Q: Which surface of the target does this antibody Fv cover?

A: It covers several loops and adjoining helix residues on the bromodomain of Drosophila NURF301, a nucleosome-remodeling factor subunit. The patch mixes aromatic rings, prolines and acidic side chains. Every structure and outcome here is computed rather than measured.

Q: The target sequence is: KLTSNDVEELKNLIKQMQLHKSAWPFMEPVDPKEAPDYYKVIKEPMDLKRMEIKLESNTYTKLSEFIGDMTKIFDNCRYYNPKESSFYKCAEALESYFVQKIKNF

The starting antibody is: VH: QVQLVQSGAEVKKPGASVKVSCKASGYTSTHYLINWMRQAPGQGLEWMGWILVKYGPTTYADKFQGRVTFTLDTSISTAYMELSRLRSDDTAVYYCARQKLYRYYLDYWGQGTLVTVSS VL: DVVMTQSPLSLPVTLGQPASISCRSSQSLLGITGSNYLHWYLQKPGQSPQLLIYLASNRFSGVPDRFSGSGSGTDFTLKISRVEAEDVGVYYCMQSISQPYTFGQGTKLEIK

How are residues labelled?

A: H: marks the heavy chain and L: the light chain; unprefixed residues belong to the target. Numbering is sequential along each chain, not by an antibody scheme. Each step is compared with the baseline, the best design so far.

Q: What does H:lysine 100 to histidine do?

A: It ranks lower and is dropped. In CDR-H3, H:Lys100 forms a salt bridge with Glu34, which the shorter, mostly neutral histidine probably cannot keep. The variant has no reliable modelled position to confirm this.

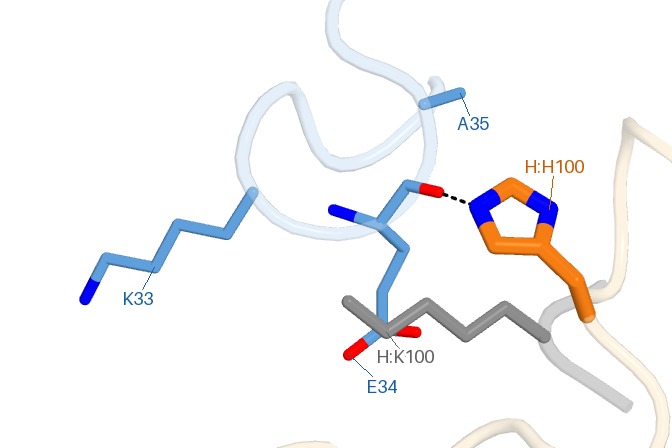
H:lysine 100 to histidine near Lys33, Glu34 and Ala35, with the old side chain gray, the new one orange and target residues blue. Only one of the repeated predictions is pictured each time, with dashes for its possible hydrogen bonds; the text goes by what most predictions agree on, which may be fewer bonds.

Q: And H:histidine 31 to arginine with H:threonine 58 to isoleucine?

A: The pair underperforms in silico. H:His31 in CDR-H1 hydrogen-bonds to Glu28, while H:Thr58 in CDR-H2 has no lasting target contact. The new complex is too uncertain to interpret.

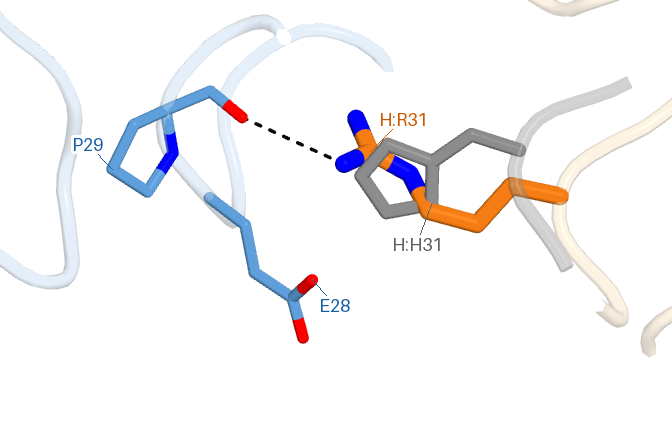
H:histidine 31 to arginine, with Glu28 and Pro29.

Q: What about H:histidine 31 to arginine alone?

A: It also comes out behind in the prediction, so this substitution suffices to hurt the present baseline. The longer side chain may disturb the Glu28 hydrogen bond, though its placement is unresolved.

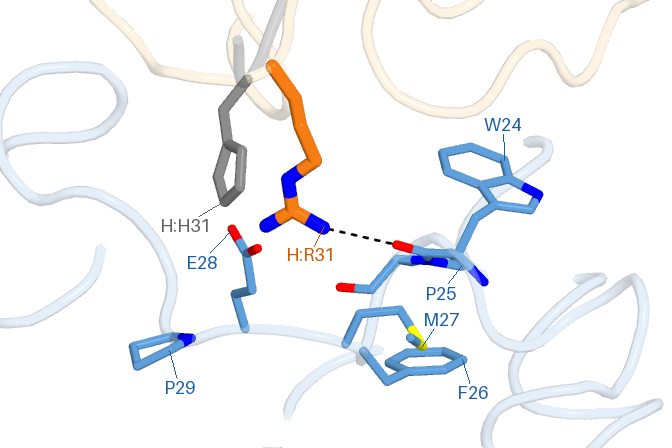
H:histidine 31 to arginine beside the stretch from Trp24 to Pro29.

Q: How does H:proline 57 to isoleucine fare?

A: It gives a poorer predicted binder. H:Pro57 in CDR-H2 rests against Trp24. No dependable structure emerges for the variant, but proline's compact, rigid ring may help shape this loop.

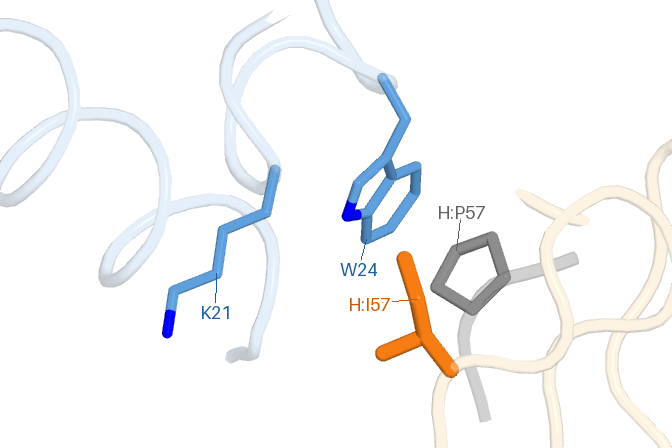
H:proline 57 to isoleucine, with Lys21 and Trp24.

Q: And H:tyrosine 104 to phenylalanine?

A: That ranks lower. H:Tyr104 in CDR-H3 hydrogen-bonds to Asn81 and lies against Pro82, Ser85 and Phe87. Phenylalanine lacks only the hydroxyl, suggesting that this group matters, although the new contacts are uncertain.

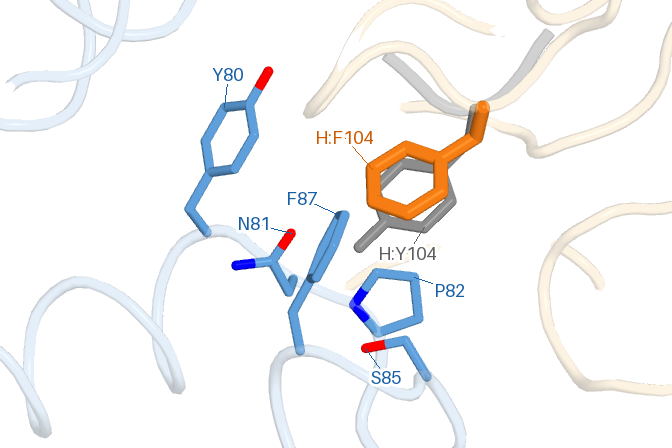
H:tyrosine 104 to phenylalanine among Asn81, Pro82, Ser85 and Phe87.

Q: What happens with H:proline 57 to phenylalanine plus H:lysine 100 to arginine?

A: The combination underperforms in silico. Larger side chains replace those touching Trp24 and Glu34, and might fit poorly even with the positive charge preserved. The complex is poorly defined, and neither substitution can be blamed separately.

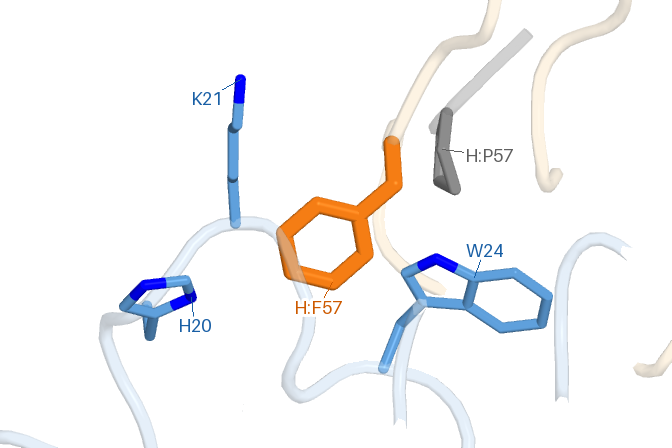
H:proline 57 to phenylalanine near His20, Lys21 and Trp24.

Q: And H:tyrosine 27 to leucine?

A: It ranks about level, so the starting design remains the baseline. This CDR-H1 tyrosine hydrogen-bonds to Glu34, whereas leucine makes no persistent contact. That bond appears dispensable.

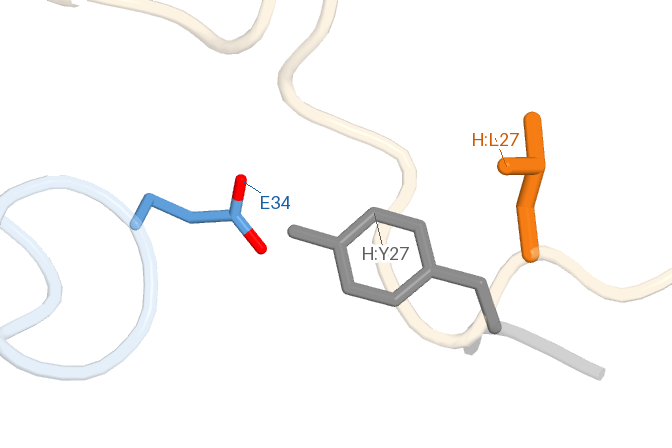
H:tyrosine 27 to leucine, with Glu34.

Q: What about H:tyrosine 55 to phenylalanine with L:tyrosine 37 to isoleucine?

A: They come out behind in the prediction. H:Tyr55 in CDR-H2 touches Trp24 and Met27, and L:Tyr37 in CDR-L1 touches Pro82. Losing the first's hydroxyl or the second's ring could be responsible; the model settles on no clear arrangement.

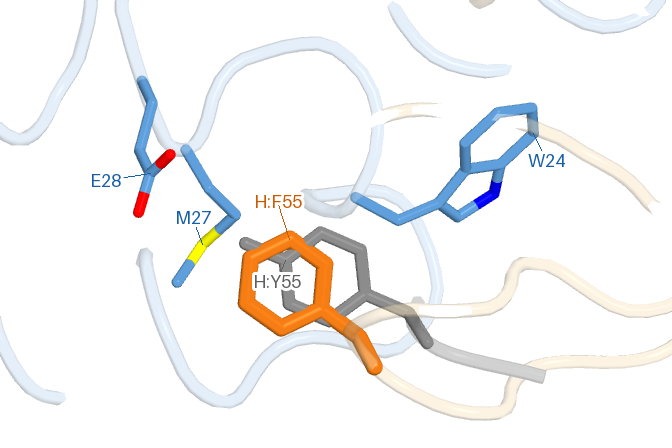
H:tyrosine 55 to phenylalanine beside Trp24, Met27 and Glu28.

Q: How does H:leucine 52 to glutamate fare?

A: It ranks far higher and becomes the baseline. Both side chains lie against Trp24 from CDR-H2. A hydrophobic group becomes a charged one without gaining a partner on the target, so the contacts do not explain this large gain.

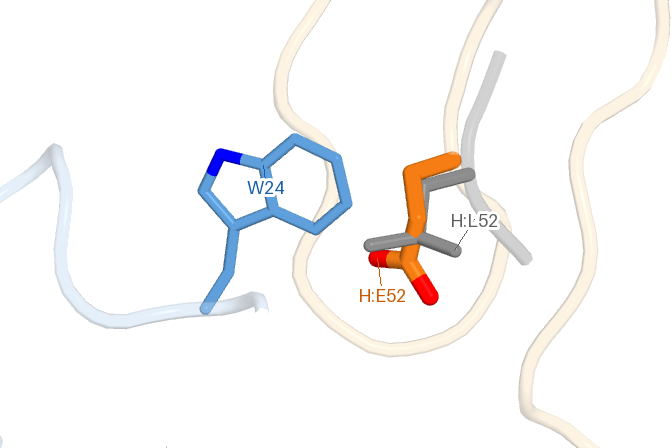
H:leucine 52 to glutamate, with Trp24.

Q: And H:tyrosine 104 to arginine?

A: This is a far poorer predicted binder, with no trustworthy placement. Tyrosine fits against Asn81, Pro82, Ser85 and Phe87, and a flexible, charged chain probably cannot reproduce its flat surface and positioned hydrogen bond.

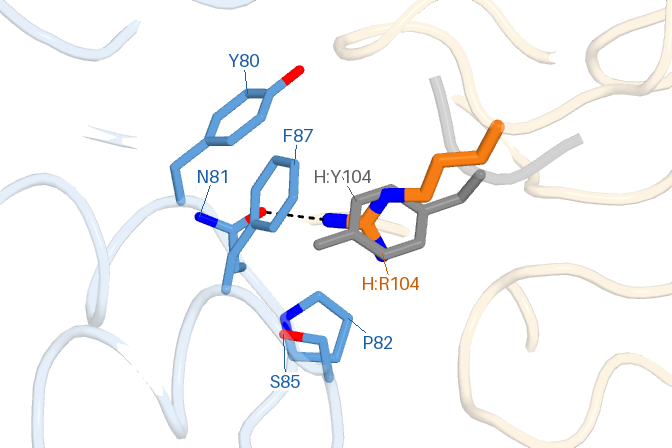
H:tyrosine 104 to arginine among Asn81, Pro82, Ser85 and Phe87.

Q: What does H:tyrosine 55 to arginine do?

A: It underperforms in silico. Arginine keeps the Trp24 and Met27 contacts and turns tyrosine's hydrogen bond with Glu28, present in this baseline, into a salt bridge. Pairing charges apparently does not make up for losing tyrosine's fit.

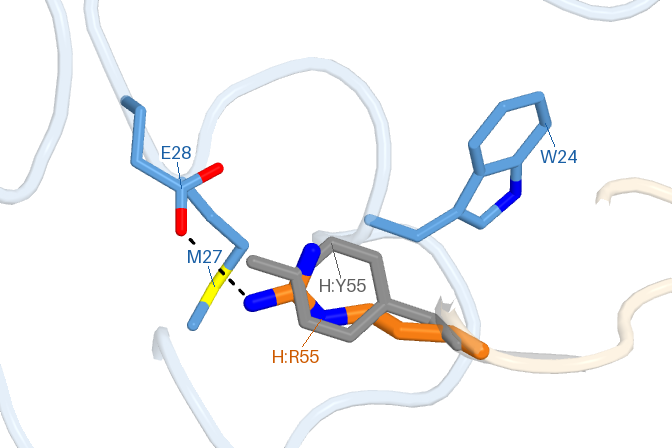
H:tyrosine 55 to arginine beside Trp24, Met27 and Glu28.

Q: And L:serine 35 to lysine?

A: It comes out ahead in the prediction and is kept. The short CDR-L1 serine has no regular target partner. Lysine forms a salt bridge with Asp37 and a hydrogen bond with Tyr80, so its reach and charge plausibly explain the gain. H:Arg103 also gains a hydrogen bond to the Lys33 backbone.

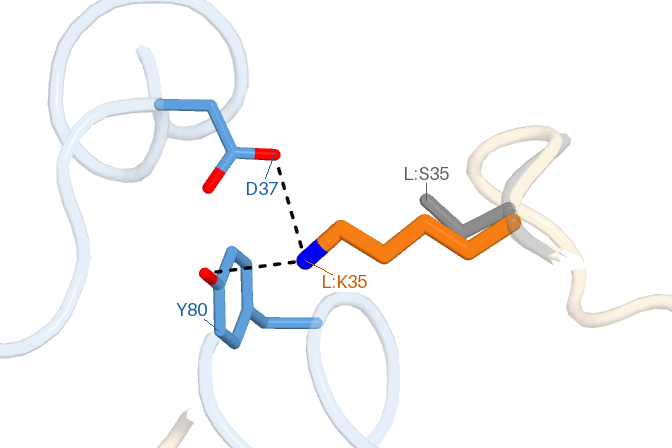
L:serine 35 to lysine, with Asp37 and Tyr80.

Q: What about L:tyrosine 37 to leucine?

A: The variant ranks lower. Leucine still touches Pro82, and L:Thr33 gains contact with Tyr80, but L:Lys35 loses its hydrogen bond to Tyr80. The aromatic ring may help position CDR-L1.

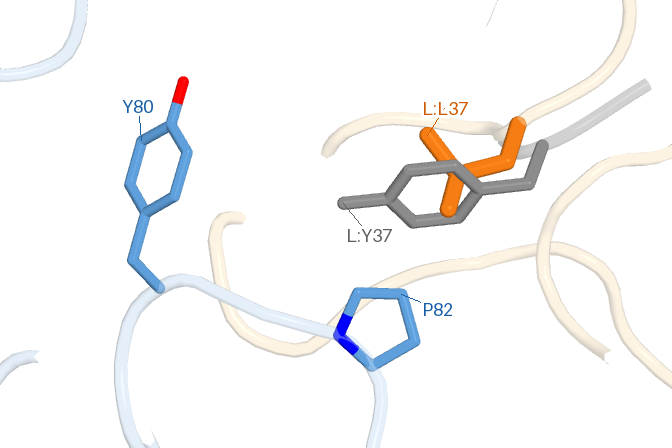
L:tyrosine 37 to leucine near Tyr80 and Pro82.

Q: And H:histidine 31 to arginine with L:isoleucine 97 to tyrosine?

A: Together they outperform the baseline in silico, and both carry forward. By now H:His31 only grazes the target, while arginine hydrogen-bonds to the Trp24 backbone. In CDR-L3, the larger tyrosine keeps the Pro82 contact and extends to Glu84, which also gains a hydrogen bond from L:Gln27. Arginine hurt earlier, so either the changed surroundings suit it or tyrosine outweighs its cost.

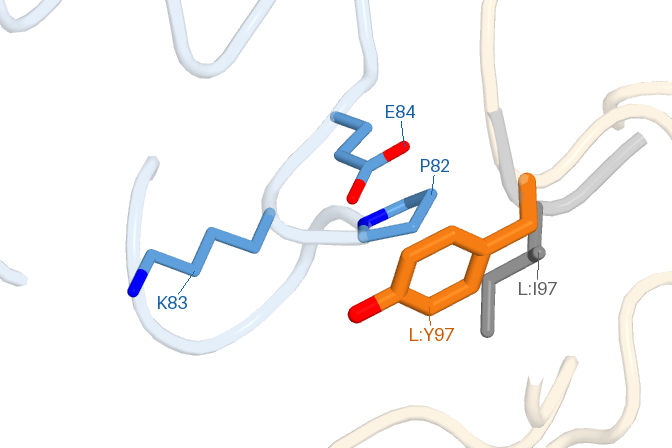
L:isoleucine 97 to tyrosine beside Pro82, Lys83 and Glu84.

Q: How do H:tyrosine 104 to tryptophan and L:serine 98 to aspartate fare?

A: They rank far lower. Tryptophan touches Tyr80 in place of tyrosine's partners. In CDR-L3, aspartate replaces serine's hydrogen bond to Glu84 with a negative charge beside that acid. The hydrogen bonds from L:Gln27 to Glu84 and L:Lys35 to Tyr80 also disappear. Both excess bulk and repulsion are plausible causes.

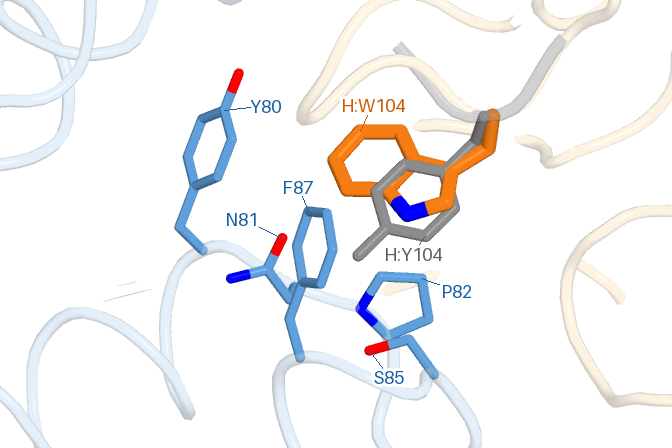
H:tyrosine 104 to tryptophan among Tyr80, Asn81, Pro82 and Phe87.

Q: What about H:lysine 100 to leucine with H:leucine 101 to phenylalanine?

A: The result is a better predicted binder and the new baseline. H:Lys100 has already lost its salt bridge, and its replacement only brushes Lys33 and Glu34. Where H:Leu101 touches Phe87, phenylalanine also reaches Trp24, Pro25 and Glu34. H:Arg31 shifts its hydrogen bond from the backbone of Trp24 to that of Pro25 and settles against Glu28 and Glu34, while H:Tyr102 loses its bond to Pro25. Broader packing may help, but neither substitution is isolated.

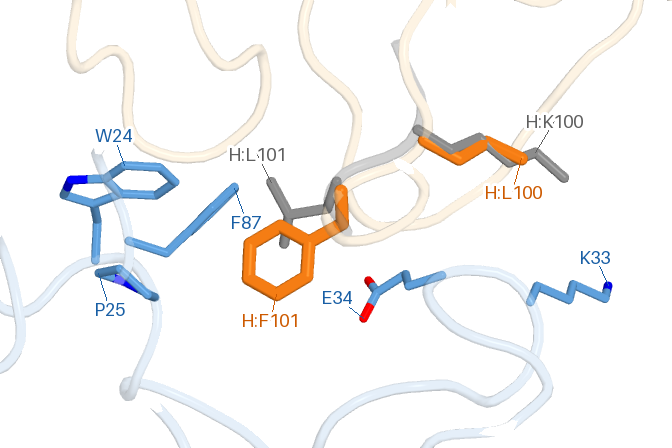
H:lysine 100 to leucine and H:leucine 101 to phenylalanine, with Trp24, Pro25, Lys33, Glu34 and Phe87.

Q: And H:phenylalanine 101 to leucine with L:glutamine 99 to glutamate?

A: The prediction is roughly a tie, and the baseline stays. Leucine gives up Trp24 and Pro25, while glutamate in CDR-L3 keeps glutamine's hydrogen bond to Ser86. Among other shifts, H:Arg31 and H:Tyr102 recover their earlier bonds to the target backbone. These may compensate, which cautions against crediting phenylalanine alone for the previous step.

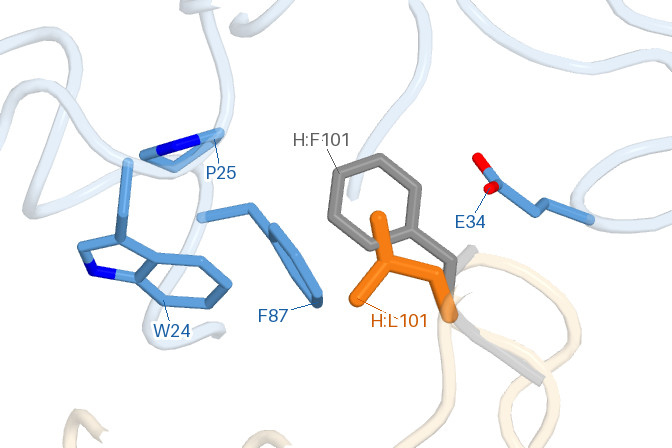
H:phenylalanine 101 to leucine near Trp24, Pro25, Glu34 and Phe87.

Q: Which design is best overall?

A: The one carrying H:Arg31, H:Glu52, H:Leu100, H:Phe101, L:Lys35 and L:Tyr97. It ranks far above the start, with a confidently predicted interface.

Its sequence is: VH: QVQLVQSGAEVKKPGASVKVSCKASGYTSTRYLINWMRQAPGQGLEWMGWIEVKYGPTTYADKFQGRVTFTLDTSISTAYMELSRLRSDDTAVYYCARQLFYRYYLDYWGQGTLVTVSS VL: DVVMTQSPLSLPVTLGQPASISCRSSQSLLGITGKNYLHWYLQKPGQSPQLLIYLASNRFSGVPDRFSGSGSGTDFTLKISRVEAEDVGVYYCMQSYSQPYTFGQGTKLEIK

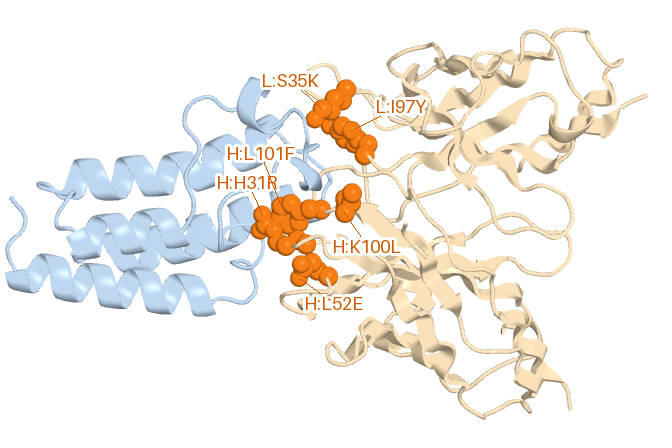
The whole final complex, with the target pale blue, the antibody pale orange and side chains differing from the start as orange spheres.

Q: What does this target want from a binder?

A: The predictions favor an aromatic CDR-H3 around Phe87, especially H:Tyr104, which combines ring packing with a hydrogen bond to Asn81. H:Tyr102 also packs widely, though no step varies it. Around Trp24, they favor glutamate at H:52, tyrosine at H:55 and proline at H:57. On the light chain, they favor a long positive side chain at L:35 for Asp37 and tyrosine at L:37 against Pro82. H:Arg31 with L:Tyr97, and H:Leu100 with H:Phe101, are supported only as pairs.

They argue against replacing H:Tyr104, even with another aromatic, and against trading H:Tyr55 for a salt bridge. More tentatively, they disfavor an acid at L:98, next to Glu84.